# Side-chain changes in a minibinder for pantoate-beta-alanine ligase

The starting design was an 87-residue minibinder that lay against a Malvaceae pantoate-beta-alanine ligase, or possibly one domain of it, using two helices and a strand.

Target: MAQGGLVKCGQLKDLAIQTITQAGGRIDYAEVVDQESLEAVEEIKSPVVFCIAAWFGKVRLIDNMEINI

Starting design: LPEEIREDIRRRRERAKEASGTETISIDGITVTIGADENGLFKSFLDVEAEDPEEVKDEIIKGPRIMLLVIKLVKLIVLKALFLKNN

The predicted pose of the binder on its target:
Amino acid sequence: MAQGGLVKCGQLKDLAIQTITQAGGRIDYAEVVDQESLEAVEEIKSPVVFCIAAWFGKVRLIDNMEINI
Amino acid sequence: LPEEIREDIRRRRERAKEASGTETISIDGITVTIGADENGLFKSFLDVEAEDPEEVKDEIIKGPRIMLLVIKLVKLIVLKALFLKNN
Repeated sequence: MAQGGLVKCGQLKDLAIQTITQAGGRIDYAEVVDQESLEAVEEIKSPVVFCIAAWFGKVRLIDNMEINI
Repeated sequence: LPEEIREDIRRRRERAKEASGTETISIDGITVTIGADENGLFKSFLDVEAEDPEEVKDEIIKGPRIMLLVIKLVKLIVLKALFLKNN
């Protein structure tokens, strides 16, 4: 759930997991981390990276999405 | 995230800085960079890894499309949250 300019990282992770799984993929990891420290965060209050890795069969897909708030 | 994964993230982000542009889709036997939004709020690069691309051609096409959908949906959620902040 998003709250006025604050995005809960669980919402983004759940969306990615649900969308990928429903399409037949398998999540390797999905995490929102601070851009500088790469430590996990629970809300997006500063620049972050949404880090996703998933498998579709033997194909592995990795995306590191910067969100520059 | 384990430190090995964090190092992989740093490496891929550094490589992504060399790939300027909006979107690229290429398929080879190791890594395929697809889609970049370098303006403003969002920037992402999708890497595709396959041991034998001839054996997995359909998955090499489908997987990136699903990941781009995820990226689009995430962007919409963030934009909606920022829009609602304006009261």

The binder's third strand paired with the target's strand from Arg60 to Glu66. Its first helix covered target Tyr29, Leu38 and Cys51, while its second filled a largely hydrophobic surface between a target helix and sheet. All structures and effects came from comparing computed models, and none was measured.

## 1. Arg12Gln/Glu38Lys

Binder Arg12, in the first helix, rested on target Ile62 near target Arg60, while binder Glu38, in a loop, had no steady target contact. Taken as a pair, the changes appeared to favor predicted binding, and the mutant became the working design. Gln12 still met Ile62, and Lys38 stayed clear of the target. Relief of repulsion from Arg60 was a plausible cause, although neither change was tested alone.

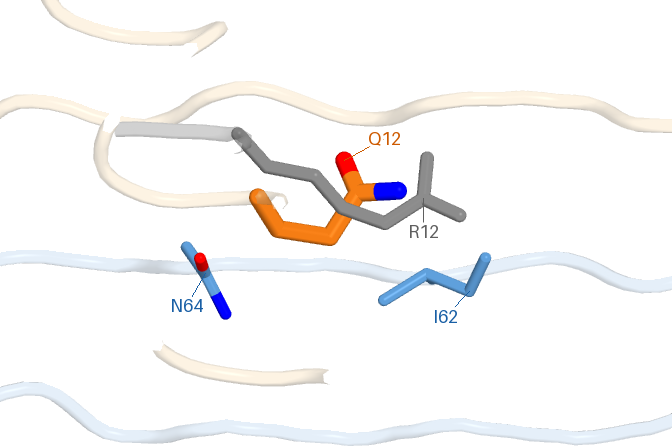
Arg12Gln with target Ile62 and Asn64, with the old side chain gray, the new one orange and target residues blue. Dashes in these pictures mark polar contacts in a single prediction; a bond that most other predictions lack is treated as absent in the text.

## 2. Lys43Phe

Binder Lys43, in the pairing strand, lay against target Glu66 and shared a backbone hydrogen bond with it. Lys43Phe was expected to weaken the complex greatly and was dropped. Phe43 made no steady target contact, and the neighboring binder loop lost its backbone bonds to target Asn68. A flexible, positive side chain probably suited the acidic Glu66 better than an aromatic ring.

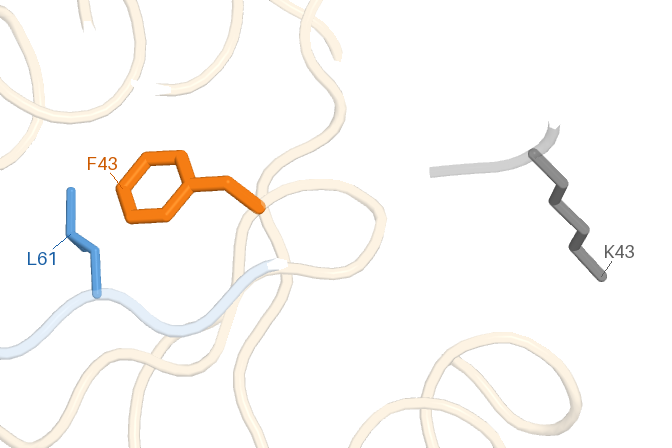
Lys43Phe with target Leu61, the old binder overlaid on the new pose.

## 3. Leu73Ile/Ala81Val

In the binder's second helix, Leu73 touched target Leu15 and Ala81 touched target Leu6. Introduced together, the changes severely compromised predicted affinity and were not kept. Ile73 retained Leu15, and Val81 reached target Gly5 and Val7 as well as Leu6. Both new side chains branch at the beta carbon, which helices tolerate less well, so strain may have outweighed the added contact.

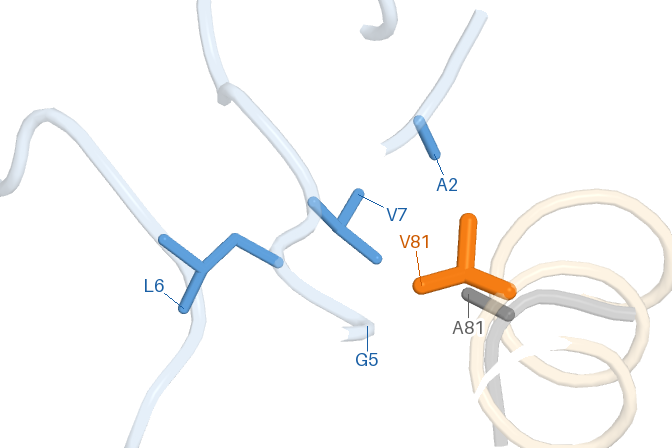
Ala81Val with target Ala2, Gly5, Leu6 and Val7.

## 4. Asp28Asn

Binder Asp28 sat in a loop without steady target contact. In the Asp28Asn mutant, the modelled hold on the target was stronger, and the change joined the working design. Asn28 also stayed off the target, and a hydrogen bond from binder Gly40 to target Asn68 disappeared. The contacts did not explain the gain.

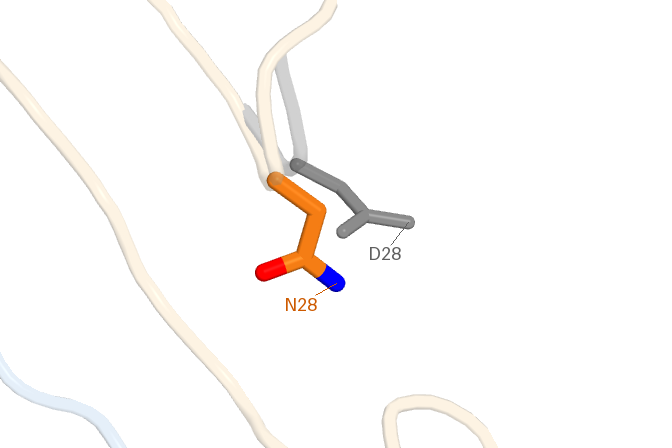
Asp28Asn, with no target residue near enough to draw.

## 5. Asp47Ile/Leu68Lys

Binder Asp47, in the pairing strand, shared a backbone hydrogen bond with target Ile62, while Leu68, in the second helix, had no steady target contact. Together, the changes appeared to disfavor predicted binding strongly and were discarded. The backbone bond survived and Lys68 remained off the target, but binder Arg11 now lay near target Arg60. That repulsion, or disturbed packing within the binder, could have contributed.

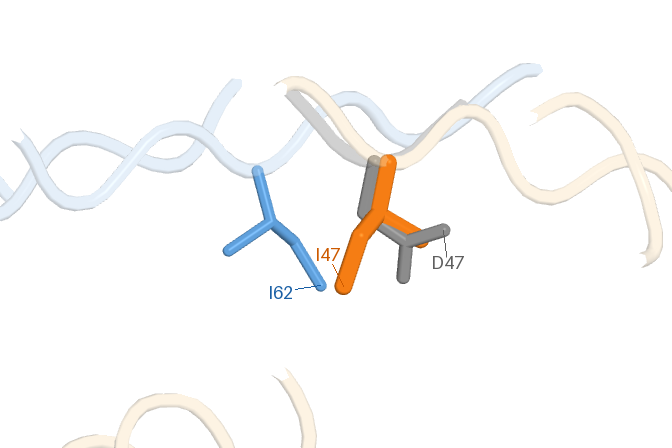
Asp47Ile with target Ile62.

## 6. Lys43Phe

Binder Lys43, the partner of target Glu66, was replaced again, now with Asn28 present. The change was expected to weaken the complex sharply and was left out. Phe43 lost Glu66 and only grazed target Asn64. New contacts elsewhere, including binder Met67 with target Phe56, evidently did not compensate.

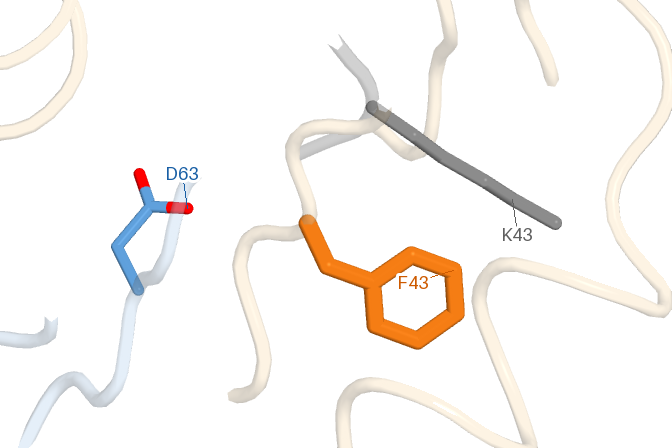
Lys43Phe with target Asp63, the old binder superimposed on the new pose.

## 7. Lys43Phe/Ser44Thr

These adjacent binder strand residues met target Glu66 and Met65, respectively. Introduced together, the changes compromised predicted affinity and were not retained. Phe43 kept both the packing and the backbone bond with Glu66, and Thr44 still touched Met65. Threonine favors strands and may have steadied the pairing, softening the loss seen with Phe43 alone. The remaining deficit suggested that the lysine side chain itself mattered.

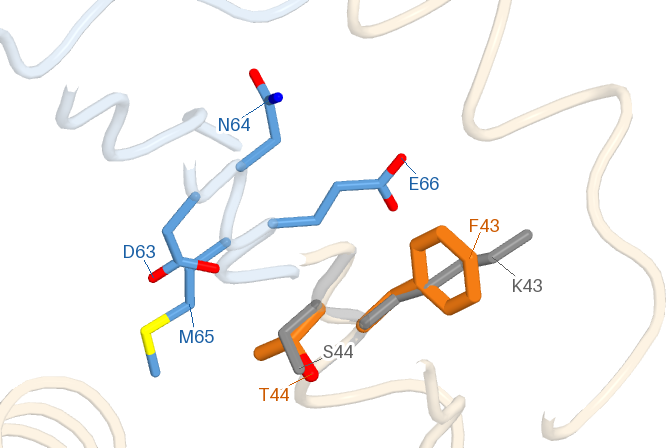
Lys43Phe/Ser44Thr with target Asp63, Asn64, Met65 and Glu66.

## 8. Lys43Phe/Asp58Glu

Binder Lys43 lay on target Glu66, whereas Asp58, in the second helix, had no steady target contact. In this mutant, the computed hold on the target was far weaker, and the working design stood. Neither new residue engaged the target steadily. The result resembled Lys43Phe alone and said little about Glu58.

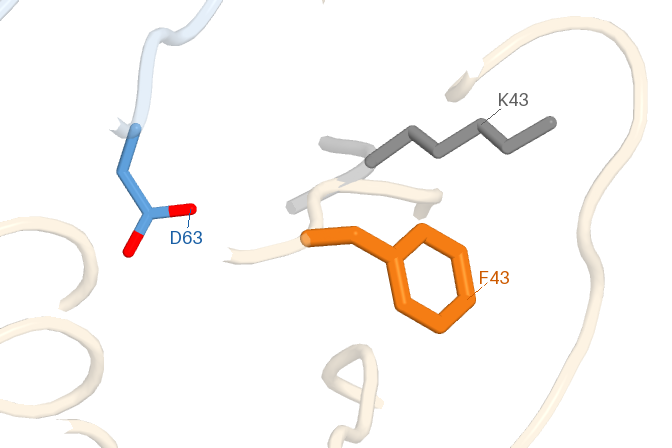
Lys43Phe with target Asp63, the old binder laid over the new pose.

## 9. Val56Ser/Val78Ile

In the binder's second helix, Val56 touched target Val59 and Val78 touched target Ile67. Taken as a pair, the changes appeared to favor predicted binding, and both entered the working design. Ser56 only brushed target Lys58 and Val59, while Ile78 kept Ile67 and added target Val7. Binder Arg6 also gained a hydrogen bond to the backbone of target Ser37, and binder Gln12 reached target Asn64. The larger isoleucine may have filled its hydrophobic site better, but its share was not isolated.

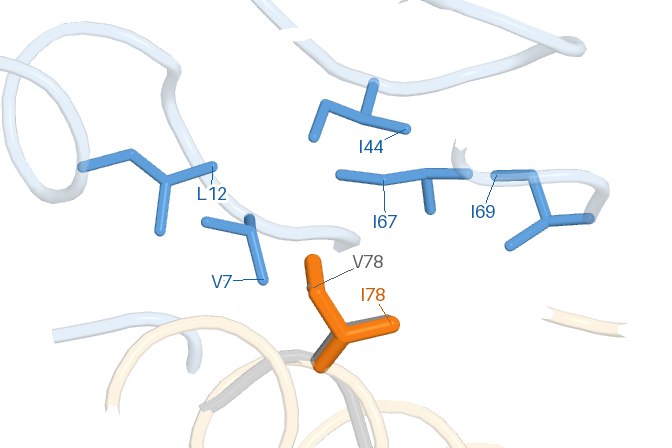
Val78Ile with target Val7, Leu12, Ile44, Ile67 and Ile69.

## 10. Val32Ile

Binder Val32, in the second strand, had no steady target contact. Val32Ile was expected to leave the complex about as strong as before and was not adopted. Ile32 likewise stayed off the target. The newly gained contacts with target Ser37 and Asn64 vanished, suggesting that they contributed little.

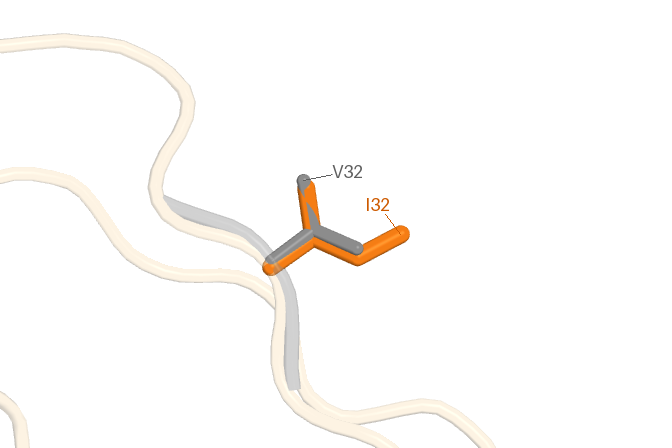
Val32Ile, with no target residue within drawing range.

## 11. Val70Ala

Binder Val70, in the second helix, rested on target Ala16, Thr19 and Ile20. Introduced into the binder, Val70Ala roughly conserved predicted affinity, and valine was kept. Ala70 met the same residues, binder Leu69 reached target Thr19, and binder Ile78 lost target Val7. Alanine's preference for helices and small packing adjustments may have offset its reduced bulk.

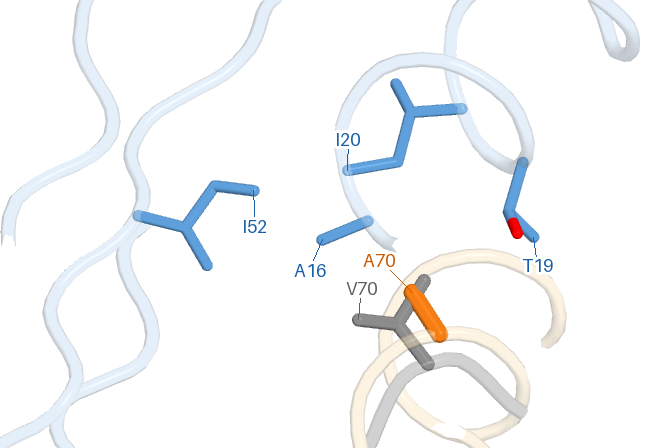
Val70Ala with target Ala16, Thr19, Ile20 and Ile52.

## 12. Phe45Leu/Ile77Leu

Binder Phe45, in the pairing strand, shared a backbone hydrogen bond with target Asn64, and Ile77, in the second helix, touched target Gln11 and Leu12. In this mutant, the modelled hold was weaker, so neither change was kept. Leu45 preserved the backbone bond, but Leu77 lost Gln11, and binder Arg6 no longer packed against target Leu38. Either change could have loosened the fit.

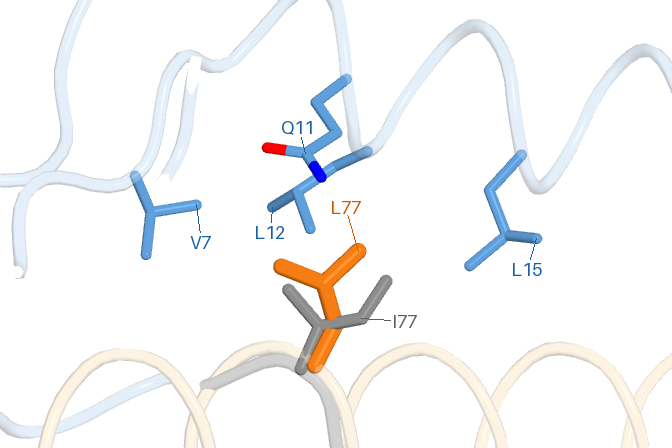
Ile77Leu with target Val7, Gln11, Leu12 and Leu15.

## 13. Leu1Thr/Ile71Leu

The binder's terminal Leu1 covered target Glu31, Val33 and Ala40, while Ile71, in the second helix, touched target Asp63 and Met65. Together, the changes appeared to disfavor predicted binding heavily and were set aside. Leu71 kept its partners, but Thr1 made no steady contact, and binder Arg6 lost its hydrogen bonds to target Ser37 and Leu38. This suggested the loss of a hydrophobic anchor at the terminus, without excluding an effect of Leu71.

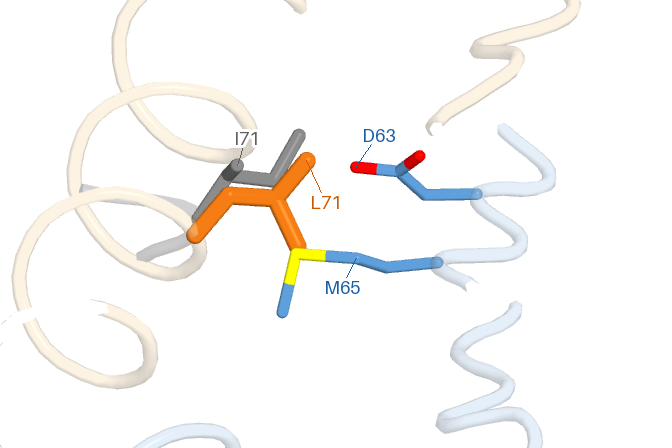
Ile71Leu with target Asp63 and Met65.

## 14. Ile5Thr/Asp47Glu

Binder Ile5, in the first helix, lay on target Tyr29, and binder Asp47 paired with target Ile62. The changes were expected to weaken the complex greatly and were dropped. Both contacts persisted, but binder Arg6 lost its hold on target Ser37 and Leu38. The smaller, polar threonine may have seated the first helix less well on the aromatic ring, although Glu47 could also have contributed.

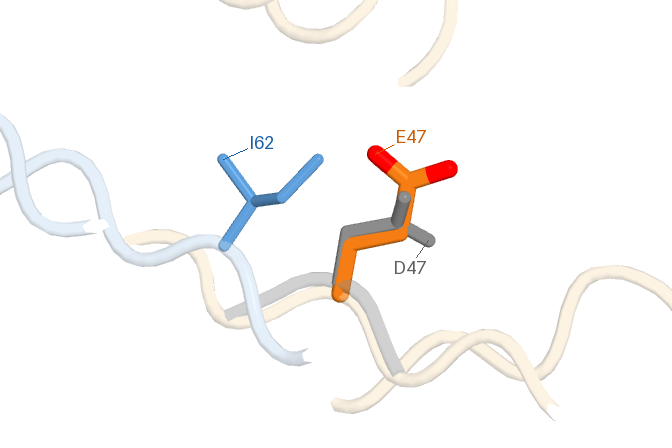
Asp47Glu with target Ile62.

## 15. Glu18Lys

Binder Glu18, in the first helix, had no steady target contact. Introduced into the binder, Glu18Lys left predicted affinity essentially conserved and was not carried forward. Lys18 also stayed clear, and binder Gln12 lost target Asn64. The position was probably too remote from the interface for its charge to matter.

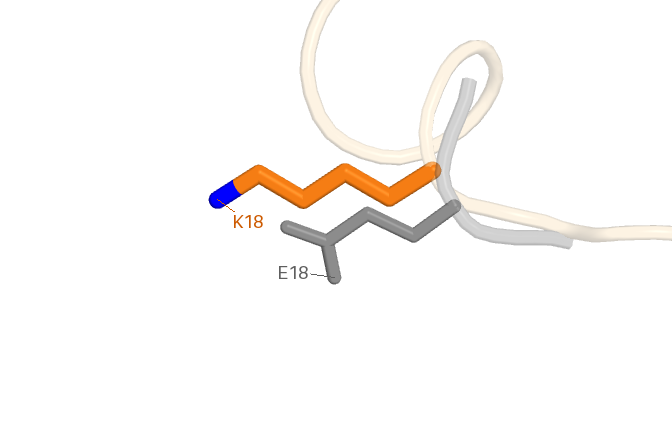
Glu18Lys, with no target residue close enough to show.

## 16. Phe45Asn

Binder Phe45 paired through its backbone with target Asn64. In the Phe45Asn mutant, the predicted hold was weaker, and phenylalanine stayed. Asn45 kept the backbone bond, as Leu45 had, while binder Arg6 lost target Ser37. Direct contacts explained little, but the ring may have supported the binder's own packing in a way neither smaller residue could.

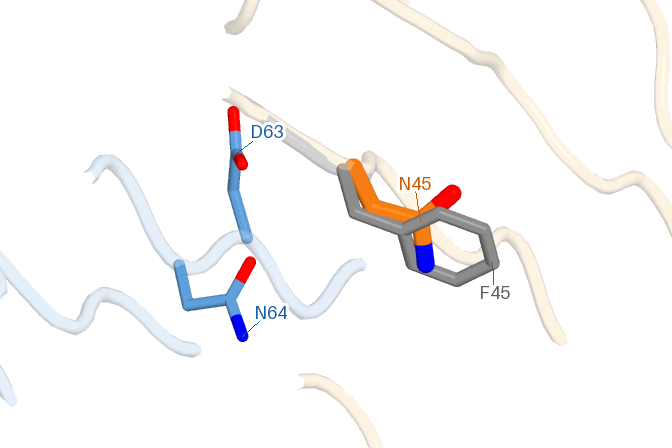
Phe45Asn with target Asp63 and Asn64.

## 17. Asp47Glu

Binder Asp47, the backbone partner of target Ile62, was now changed alone. Taken on its own, Asp47Glu appeared to disfavor predicted binding and was not kept. The charge and backbone bond remained, and only binder Arg6's bond to target Ser37 was lost, leaving the cause unclear. The loss was smaller than with Ile5Thr/Asp47Glu, implying an added cost from Thr5.

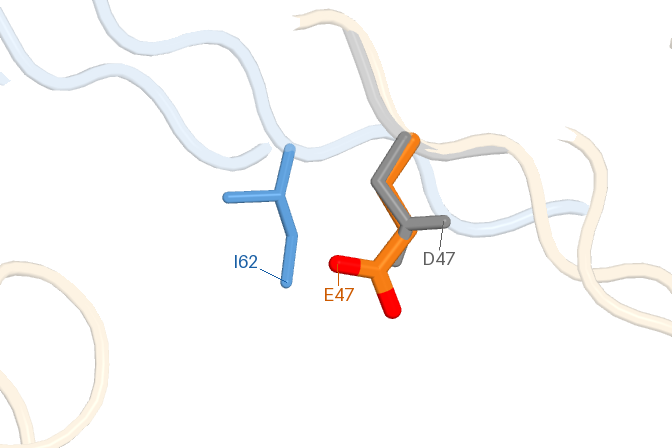
Asp47Glu with target Ile62.

## The final design

The best design was mutant 9, carrying Arg12Gln/Asp28Asn/Glu38Lys/Val56Ser/Val78Ile. Its predicted binding was far better than that of the starting design, and its interface was modelled with confidence.

Final design: LPEEIREDIRRQRERAKEASGTETISINGITVTIGADKNGLFKSFLDVEAEDPEESKDEIIKGPRIMLLVIKLVKLIILKALFLKNN

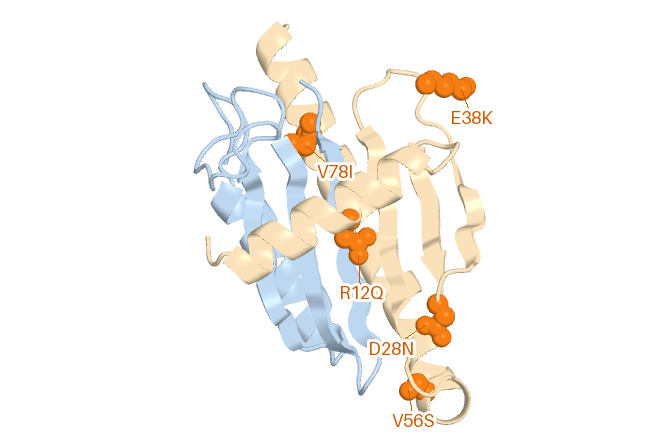
The final complex, with the target pale blue, the binder pale orange and side chains differing from the start as orange spheres.

## What the predictions favored for this target

The interface centered on backbone pairing of binder residues 41 to 49 with target residues Arg60 to Asn68. Side chains mattered even where that pairing survived. The predictions favored lysine at binder position 43 beside target Glu66, phenylalanine at 45 and the short aspartate at 47.

In the second helix, the models favored a hydrophobic face, with binder Ile66, Met67, Ile71, Leu73, Val74, Ile77 and Ile78 covering target residues that included Leu12, Leu15, Ile20, Met65 and Ile67. Position 70 accepted valine or alanine. At the binder's N-terminal end, sizeable hydrophobic residues appeared preferable at positions 1 and 5, against target Val33 and Tyr29. Binder Arg6 bonded to the target backbone, and binder Arg13 and Asp8 formed salt bridges with target Glu66 and Arg60, although none of these three was varied.

The predictions argued against phenylalanine at binder position 43, smaller residues at 45 and glutamate at 47. More tentatively, because the evidence came from paired changes, they favored avoiding positive charge near target Arg60, threonine at binder positions 1 and 5, and added beta branching at 73 and 81.